Researcher: Which surface of the target does this nanobody cover? The target is an ABM domain-containing protein from Bacillota.

Target sequence: MFVRVVTFKSKEGKEERVRKLGRETLVPINKEAGSVQVYFLEPHADNDSFGVVSVWKEHETLETMKNSERYRALIQGLAPLVGSLTDTVYVSE

Starting nanobody: QLQLVESGGGLVQAGGSMRLSCAASRNIFSQTVGWHRQAPGKQRELVAKIIFFDPTYADSVKGRFTISRDNTKNTVYLQMNSLKVEDTAVYYCAAYDAETGAYYWGQGTQVTVSS

Here is the predicted structure of the unmutated complex.
């Protein structure tokens, strides 16, 4: 299994737009692309990051989604809302 | 106001390498940042762009060029390897704000590849 962990810090005043994007768009795009499990993570405390954790059977399926026009348009729209982002892929047995 | 300053250009022999830098006057992490080039008599074309850490490359440079960023320095890099005479151009850094539709351009840096 491949596990992609993305975290991102919302800009001040953009939290609700980030939350809406996460719930309504980020989760569905991963599910529709073939992710076996997707979580949208909301900060527990003020100033904590948001995140998306997604699980994939095949790394190529994840890479195909990342190269799609739909995904690229989505992250281009996310970029103005966040001040930092990390993106790491793990292998899980 | 956002200012972009390119550096690192110059003369290089074919097969050589060169790294371009684009220094921003402030944090540009929220922008789509890219490199464009314009050869004499041709239209300006996209070379590479980066959204967060996800690069996109023109077909003519795939496997030879690498775009990257250093968020601590507000700087985006273009590592150019296996340079060809056809890569000779003025290279421009650009930042795009998808929320406003605004583009910001640097003044350009000349890259000349000699045979």
């Amino acid at each position: 299994m491949f596990v992609r962990v993305v975290t991102f810090k919302s800009k001040e005043g953009k939290e609700e737009r980030v939350r809406k994007l996460g719930r309504e768009t980020l989760v569905p795009i991963n599910k529709e692309a073939g992710s076996v499990q997707v979580y949208f993570l909301e900060p527990h405390a003020d100033n904590d990051s948001f995140g998306v954790v997604s699980v994939w059977k095949e790394h190529e399926t994840l890479e195909t989604m990342k190269n799609s026009e739909r995904y690229r348009a989505l992250i281009q729209g996310l970029a103005p809302l966040v001040g930092s982002l990390t993106d790491t892929v793990y292998v899980s047995e | 106001q956002l200012q972009l300053v390119e550096s690192g250009g110059g003369l290089v022999q074919a097969g050589g390498s060169m790294r371009l830098s684009c220094a921003a006057s402030r944090n540009i992490f929220s922008q789509t940042v890219g490199w464009h080039r314009q050869a004499p008599g041709k239209q300006r074309e996209l070379v590479a762009k980066i959204i967060f850490f996800d690069p996109t490359y023109a077909d003519s440079v795939k496997g030879r060029f690498t775009i990257s960023r250093d968020n601590t320095k507000n700087t985006v890099y273009l590592q150019m390897n296996s340079l060809k005479v056809e890569d000779t151009a003025v290279y421009y850094c650009a930042a795009y704000d998808a929320e406003t539709g605004a583009y910001y351009w640097g003044q350009g840096t000349q890259v000349t590849v000699s045979s």

Modeller: It covers a largely helical patch and an adjoining strand. All structures and binding outcomes here are computed, and none has been checked by experiment. Numbering runs sequentially along each chain, without an antibody scheme. Each mutant is compared with the template, meaning the best design so far.

Researcher: Suppose F29Y and Y96F go into the binder together. Phe29 in CDR1 lies against target Gly83, Ser84 and Leu85, and Tyr96 in CDR3 against target Gln76. What happens to binding?

Modeller: It is predicted to weaken sharply, with no reliable bound arrangement. One ring gains a hydroxyl and the other loses one, and either swap could be responsible.

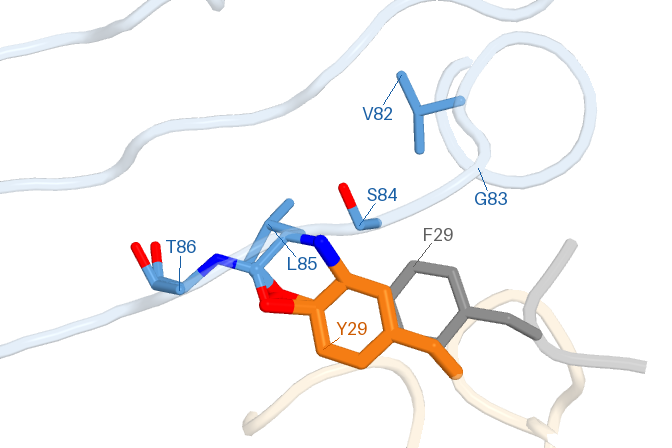
F29Y with the old side chain in gray, the new one in orange, and target Val82 through Thr86 in blue. Throughout, dashed lines are the polar contacts of just the one model drawn; a bond that most other predictions lack is treated as absent in the text.

Researcher: True or false: Y96N with A98Y beats the template. Both original CDR3 residues touch target Gln76, and Ala98 also meets target Pro80.

Modeller: False, it is predicted to do far worse, and its placement is uncertain. Losing a ring at 96 may remove packing, while adding one at 98 may crowd the helix.

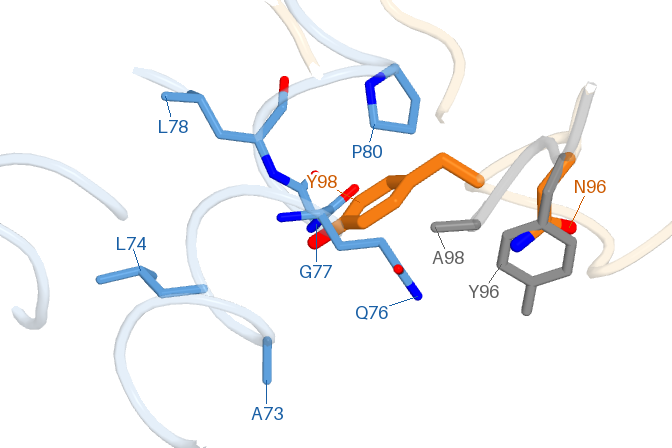
A98Y and Y96N overlaid on the template's pose, near target Gln76, Gly77 and Pro80.

Researcher: Does T56I with Y96M push affinity up or down? Thr56 in CDR2 hydrogen-bonds to target Arg72, while Tyr96 rests on target Gln76.

Modeller: Far down, in the prediction. Both swaps remove a hydroxyl, and methionine also lacks tyrosine's flat ring, but there are no dependable contacts to show which loss matters.

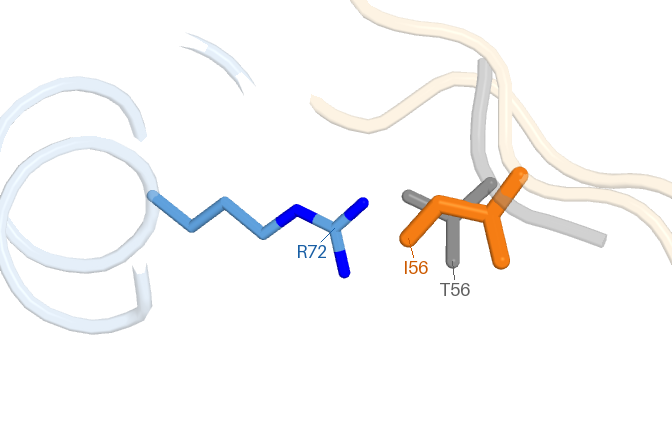
T56I beside target Arg72.

Researcher: Is T56W alone likely to be harmful? It replaces the same hydrogen-bonding partner of target Arg72.

Modeller: No, predicted binding improves, and this becomes the template. Trp56 lies against Arg72, and binder Thr32 gains a hydrogen bond to target Gln76. A broad aromatic ring suits arginine's flat, charged end, which may more than repay the lost bond.

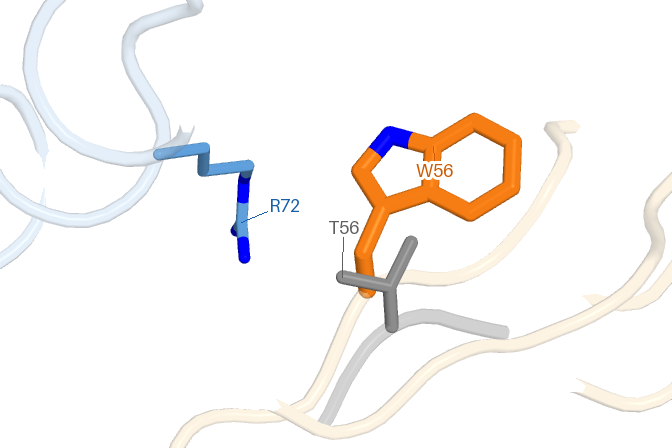
T56W beside target Arg72.

Researcher: Frankly, is F52Y bad news? Phe52 in CDR2 sits among target Ile75, Leu78, Ala79, Val82 and Leu85.

Modeller: Yes, modelled binding suffers badly, and no convincing complex emerges. Those neighbours are all nonpolar, so the added hydroxyl probably lacks either room or a partner to replace the water it sheds.

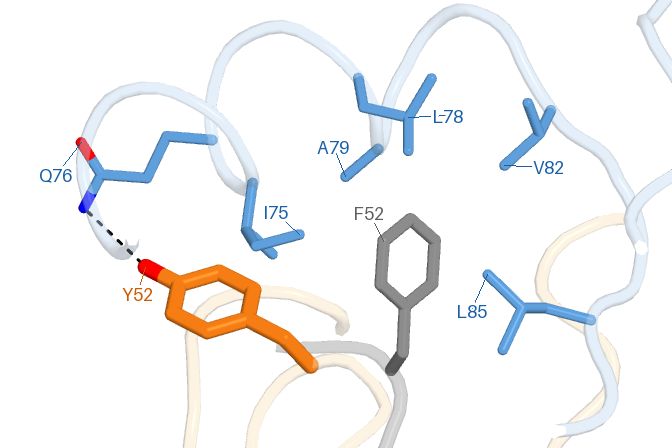
F52Y with target Ile75, Gln76, Leu78, Ala79, Val82 and Leu85.

Researcher: Rate F29L, which replaces the ring lying along target Gly83 to Leu85: helps, hurts or neutral?

Modeller: It hurts predicted binding greatly, leaving the binder without a clear position. Leucine is still hydrophobic, so greasiness alone seems insufficient. Glycine leaves the target's backbone exposed, and a flat ring may cover it better than a branched chain.

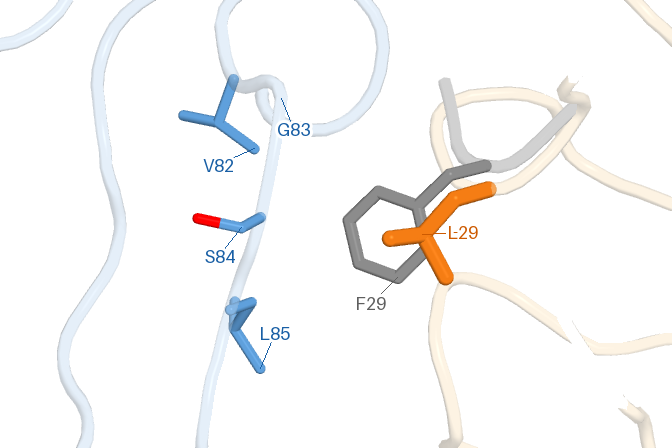
F29L overlaid on the template's pose, with target Val82 through Leu85.

Researcher: Suppose F29S and A98Y are combined, changing the residues that meet the target's strand and its Gln76 and Pro80, respectively. What follows?

Modeller: Binding is expected to fall steeply, and the new contacts can't be trusted. Serine offers little of phenylalanine's surface, and tyrosine needs much more space than alanine. Either could contribute.

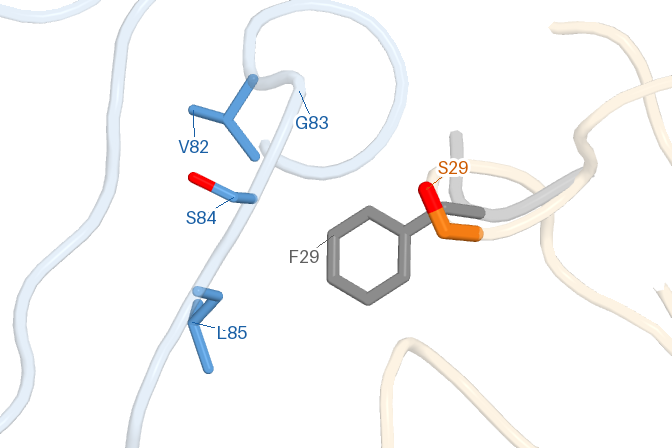
F29S overlaid on the template's pose, with target Val82 through Leu85.

Researcher: True or false: Y96V, replacing the ring against target Gln76, outperforms the template.

Modeller: False, it falls far behind in the prediction, with no settled binding geometry. This single swap shows that Tyr96 matters in its own right. Short, branched valine probably cannot reach across the glutamine as the ring does.

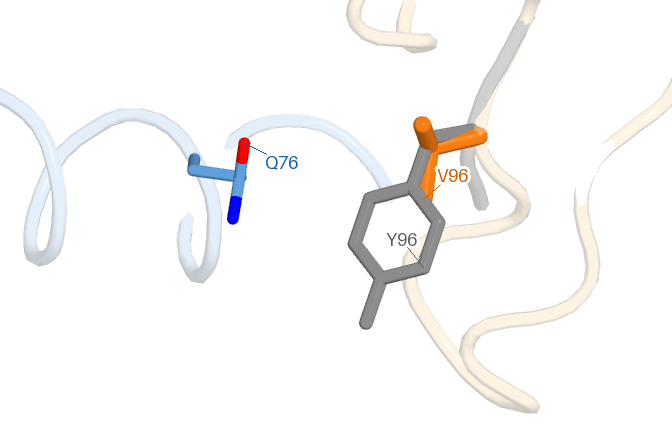
Y96V overlaid on the template's pose, beside target Gln76.

Researcher: Which way does I51T move affinity? Ile51 in CDR2 leans on target Ile75 and Gln76.

Modeller: Computed affinity goes down by a wide margin, and the docking becomes uncertain. Threonine keeps the branching but is smaller and more polar, so it likely makes a poorer partner for the target's isoleucine.

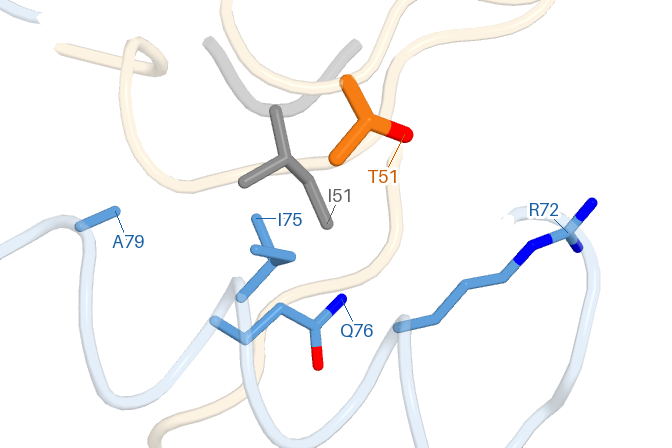
I51T with target Arg72, Ile75, Gln76 and Ala79.

Researcher: Is Q31Y with A102E likely to do harm? Neither Gln31 in CDR1 nor Ala102 in CDR3 keeps a consistent contact with the target.

Modeller: No, the predicted benefit is large, and both swaps join Trp56 in the template. Tyr31 and Glu102 make no lasting target contact either, so contacts don't explain the gain. An effect on loop shape is possible, but neither swap can be credited individually.

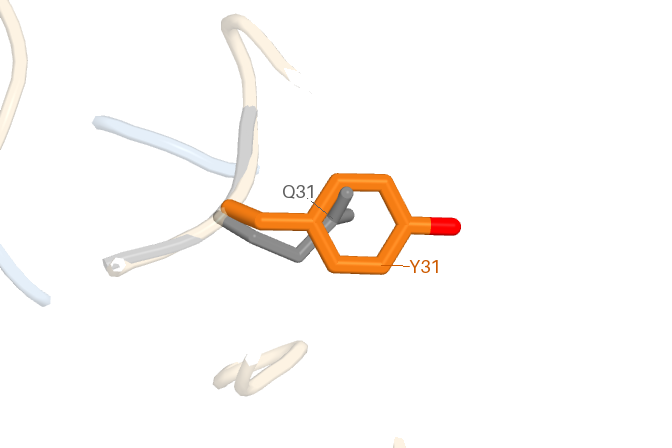
Q31Y, with no target residue near enough to be drawn.

Researcher: Is W56S with A98Y bad news for binding? Trp56 rests against target Arg72, and Ala98 against target Gln76 and Pro80.

Modeller: Yes, it is predicted to suffer heavily, with no trustworthy fit to inspect. Serine presumably gives up the ring's contact with the arginine, though the added bulk at 98 could also be to blame.

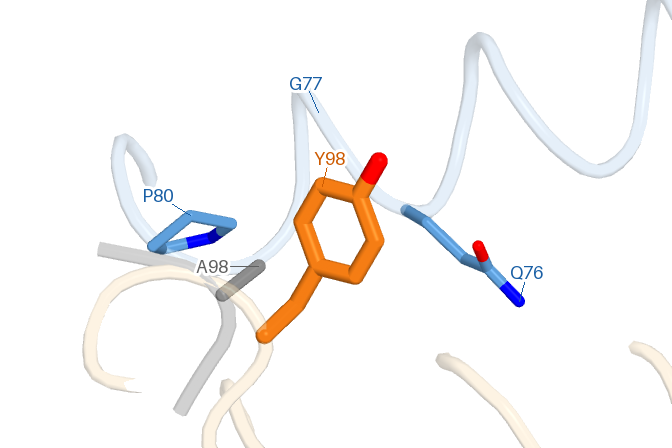
A98Y with target Gln76, Gly77 and Pro80.

Researcher: How do you rate A98Y with E99N? Both original residues touch target Pro80, and Glu99 in CDR3 forms salt bridges with target Lys14 and Arg17.

Modeller: The pair hurts modelled binding severely, and the interface is unresolved. Neutral asparagine cannot form those salt bridges, a plausible cost, but its effect can't be separated from the tyrosine's.

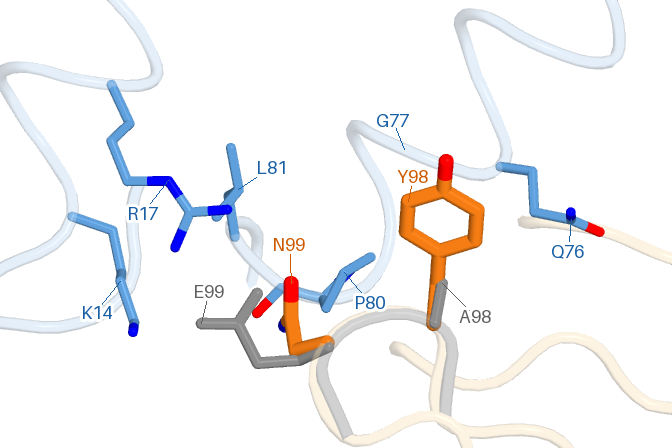
E99N and A98Y overlaid on the template's pose, near target Lys14, Arg17, Gln76 and Pro80.

Researcher: Suppose F29T replaces the phenylalanine over target Gly83, Ser84 and Leu85. What would binding do?

Modeller: It would be expected to weaken greatly, and the binder finds no definite seat. Threonine is small and polar, but since leucine also fares poorly here, the missing ring is the likelier common cause.

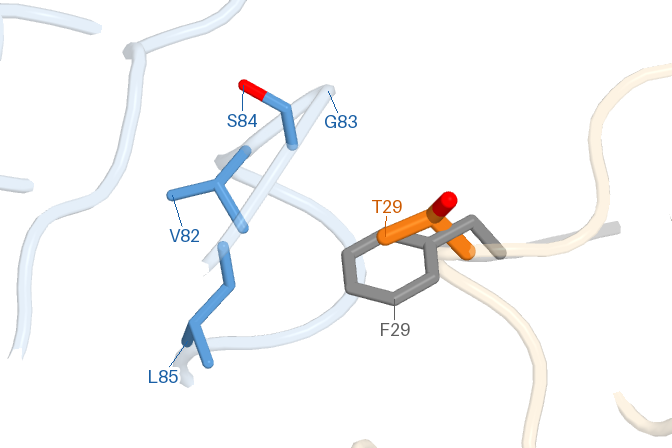
F29T with target Val82 through Leu85.

Researcher: True or false: S30F with I51L binds better than the template. Ser30 in CDR1 hydrogen-bonds to target Lys11 and the backbone of target Ala79 and Val82. Ile51 touches target Ile75 and Gln76.

Modeller: False, predicted binding is far poorer, without a credible bound structure. Phenylalanine's side chain cannot make those bonds, and leucine's shifted branch may fit the helix less well.

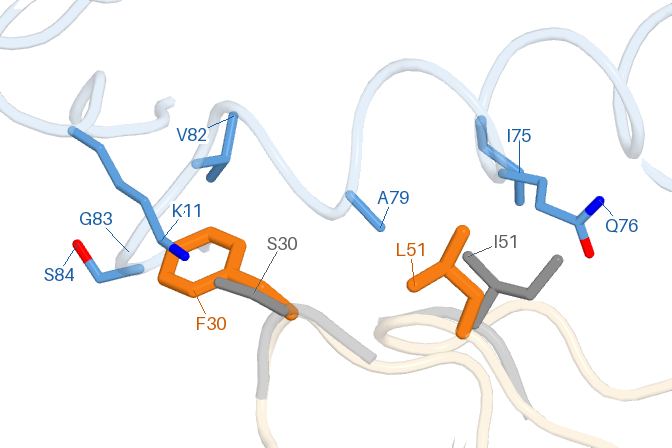
S30F and I51L overlaid on the template's pose, near target Lys11, Ile75, Gln76, Ala79 and Val82.

Researcher: And does S30F alone, replacing that same hydrogen-bonding serine, send affinity up or down?

Modeller: Steeply down, as modelled, again with no secure placement. A small hydroxyl tucked against the target's backbone seems hard to replace with a bulky ring. Since this swap suffices for a large loss, the effect of I51L remains unknown.

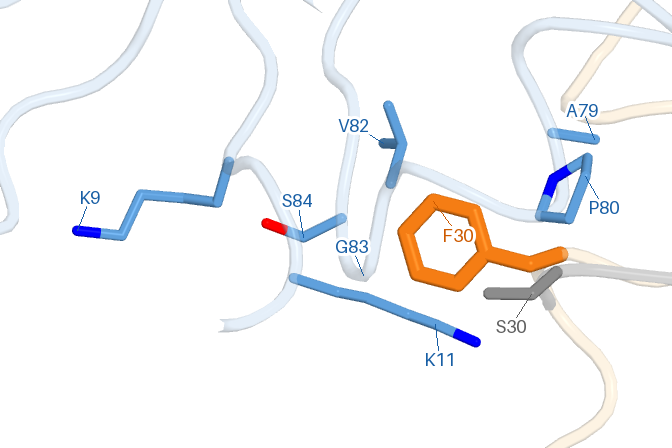
S30F overlaid on the template's pose, near target Lys11, Ala79 and Val82.

Researcher: Is D54N likely to be harmful? In the template, Asp54 in CDR2 forms a salt bridge with target Lys66, touches target Ile75 and sits close to target Asp87.

Modeller: No, it is predicted to be beneficial, and the swap is kept. Asn54 still touches Ile75 and hydrogen-bonds to target Arg72 and the backbone of Lys66. Binder Ile51 now reaches Arg72 too. Relief of repulsion from Asp87, together with the new bonds, probably outweighs the lost salt bridge.

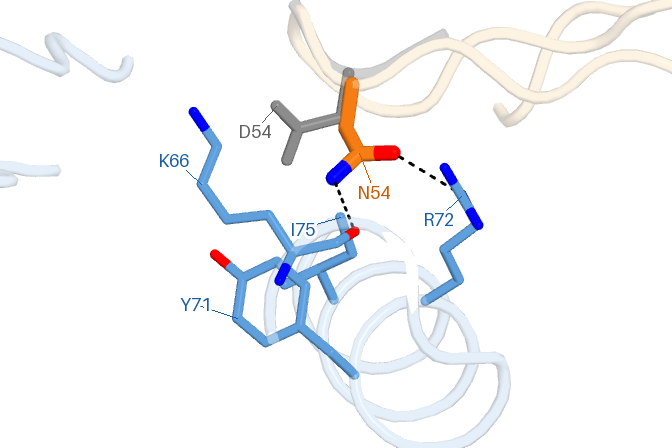
D54N with target Lys66, Tyr71, Arg72 and Ile75.

Researcher: Which design ranks highest overall?

Modeller: The one carrying Q31Y, D54N, T56W and A102E. Its predicted binding is far better than the starting nanobody's, and its interface is modelled with confidence.

Its sequence is: QLQLVESGGGLVQAGGSMRLSCAASRNIFSYTVGWHRQAPGKQRELVAKIIFFNPWYADSVKGRFTISRDNTKNTVYLQMNSLKVEDTAVYYCAAYDAETGEYYWGQGTQVTVSS

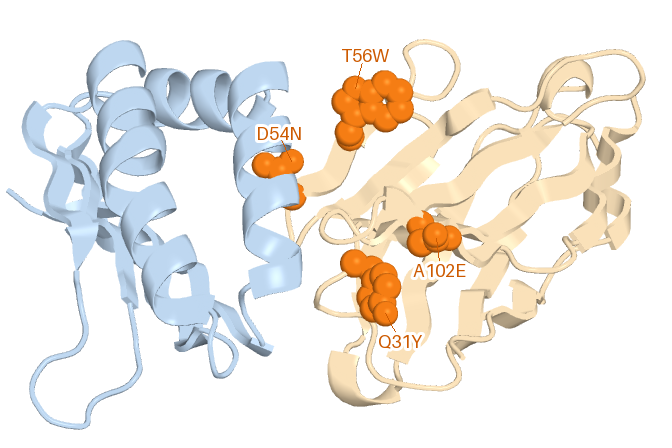
The whole final complex, with the target pale blue, the binder pale orange and side chains that differ from the start as orange spheres.

Researcher: What does this target want from a binder?

Modeller: The predictions favor Phe29 on the target's strand, Phe52 in its nonpolar patch, Ile51 and Tyr96 around its Gln76, and a small hydrogen-bonding Ser30. Near target Arg72, they prefer tryptophan to threonine at binder position 56, and neutral asparagine to aspartate at 54. They also favor binder Tyr31 and Glu102 together, for unclear reasons.

They argue against losing the ring at 29 or 96, adding a hydroxyl at 52, a smaller polar residue at 51, or a bulky ring at 30. Keeping binder Ala98 small and Glu99 acidic, facing target Lys14 and Arg17, looks prudent, though the evidence for those two comes only from paired swaps.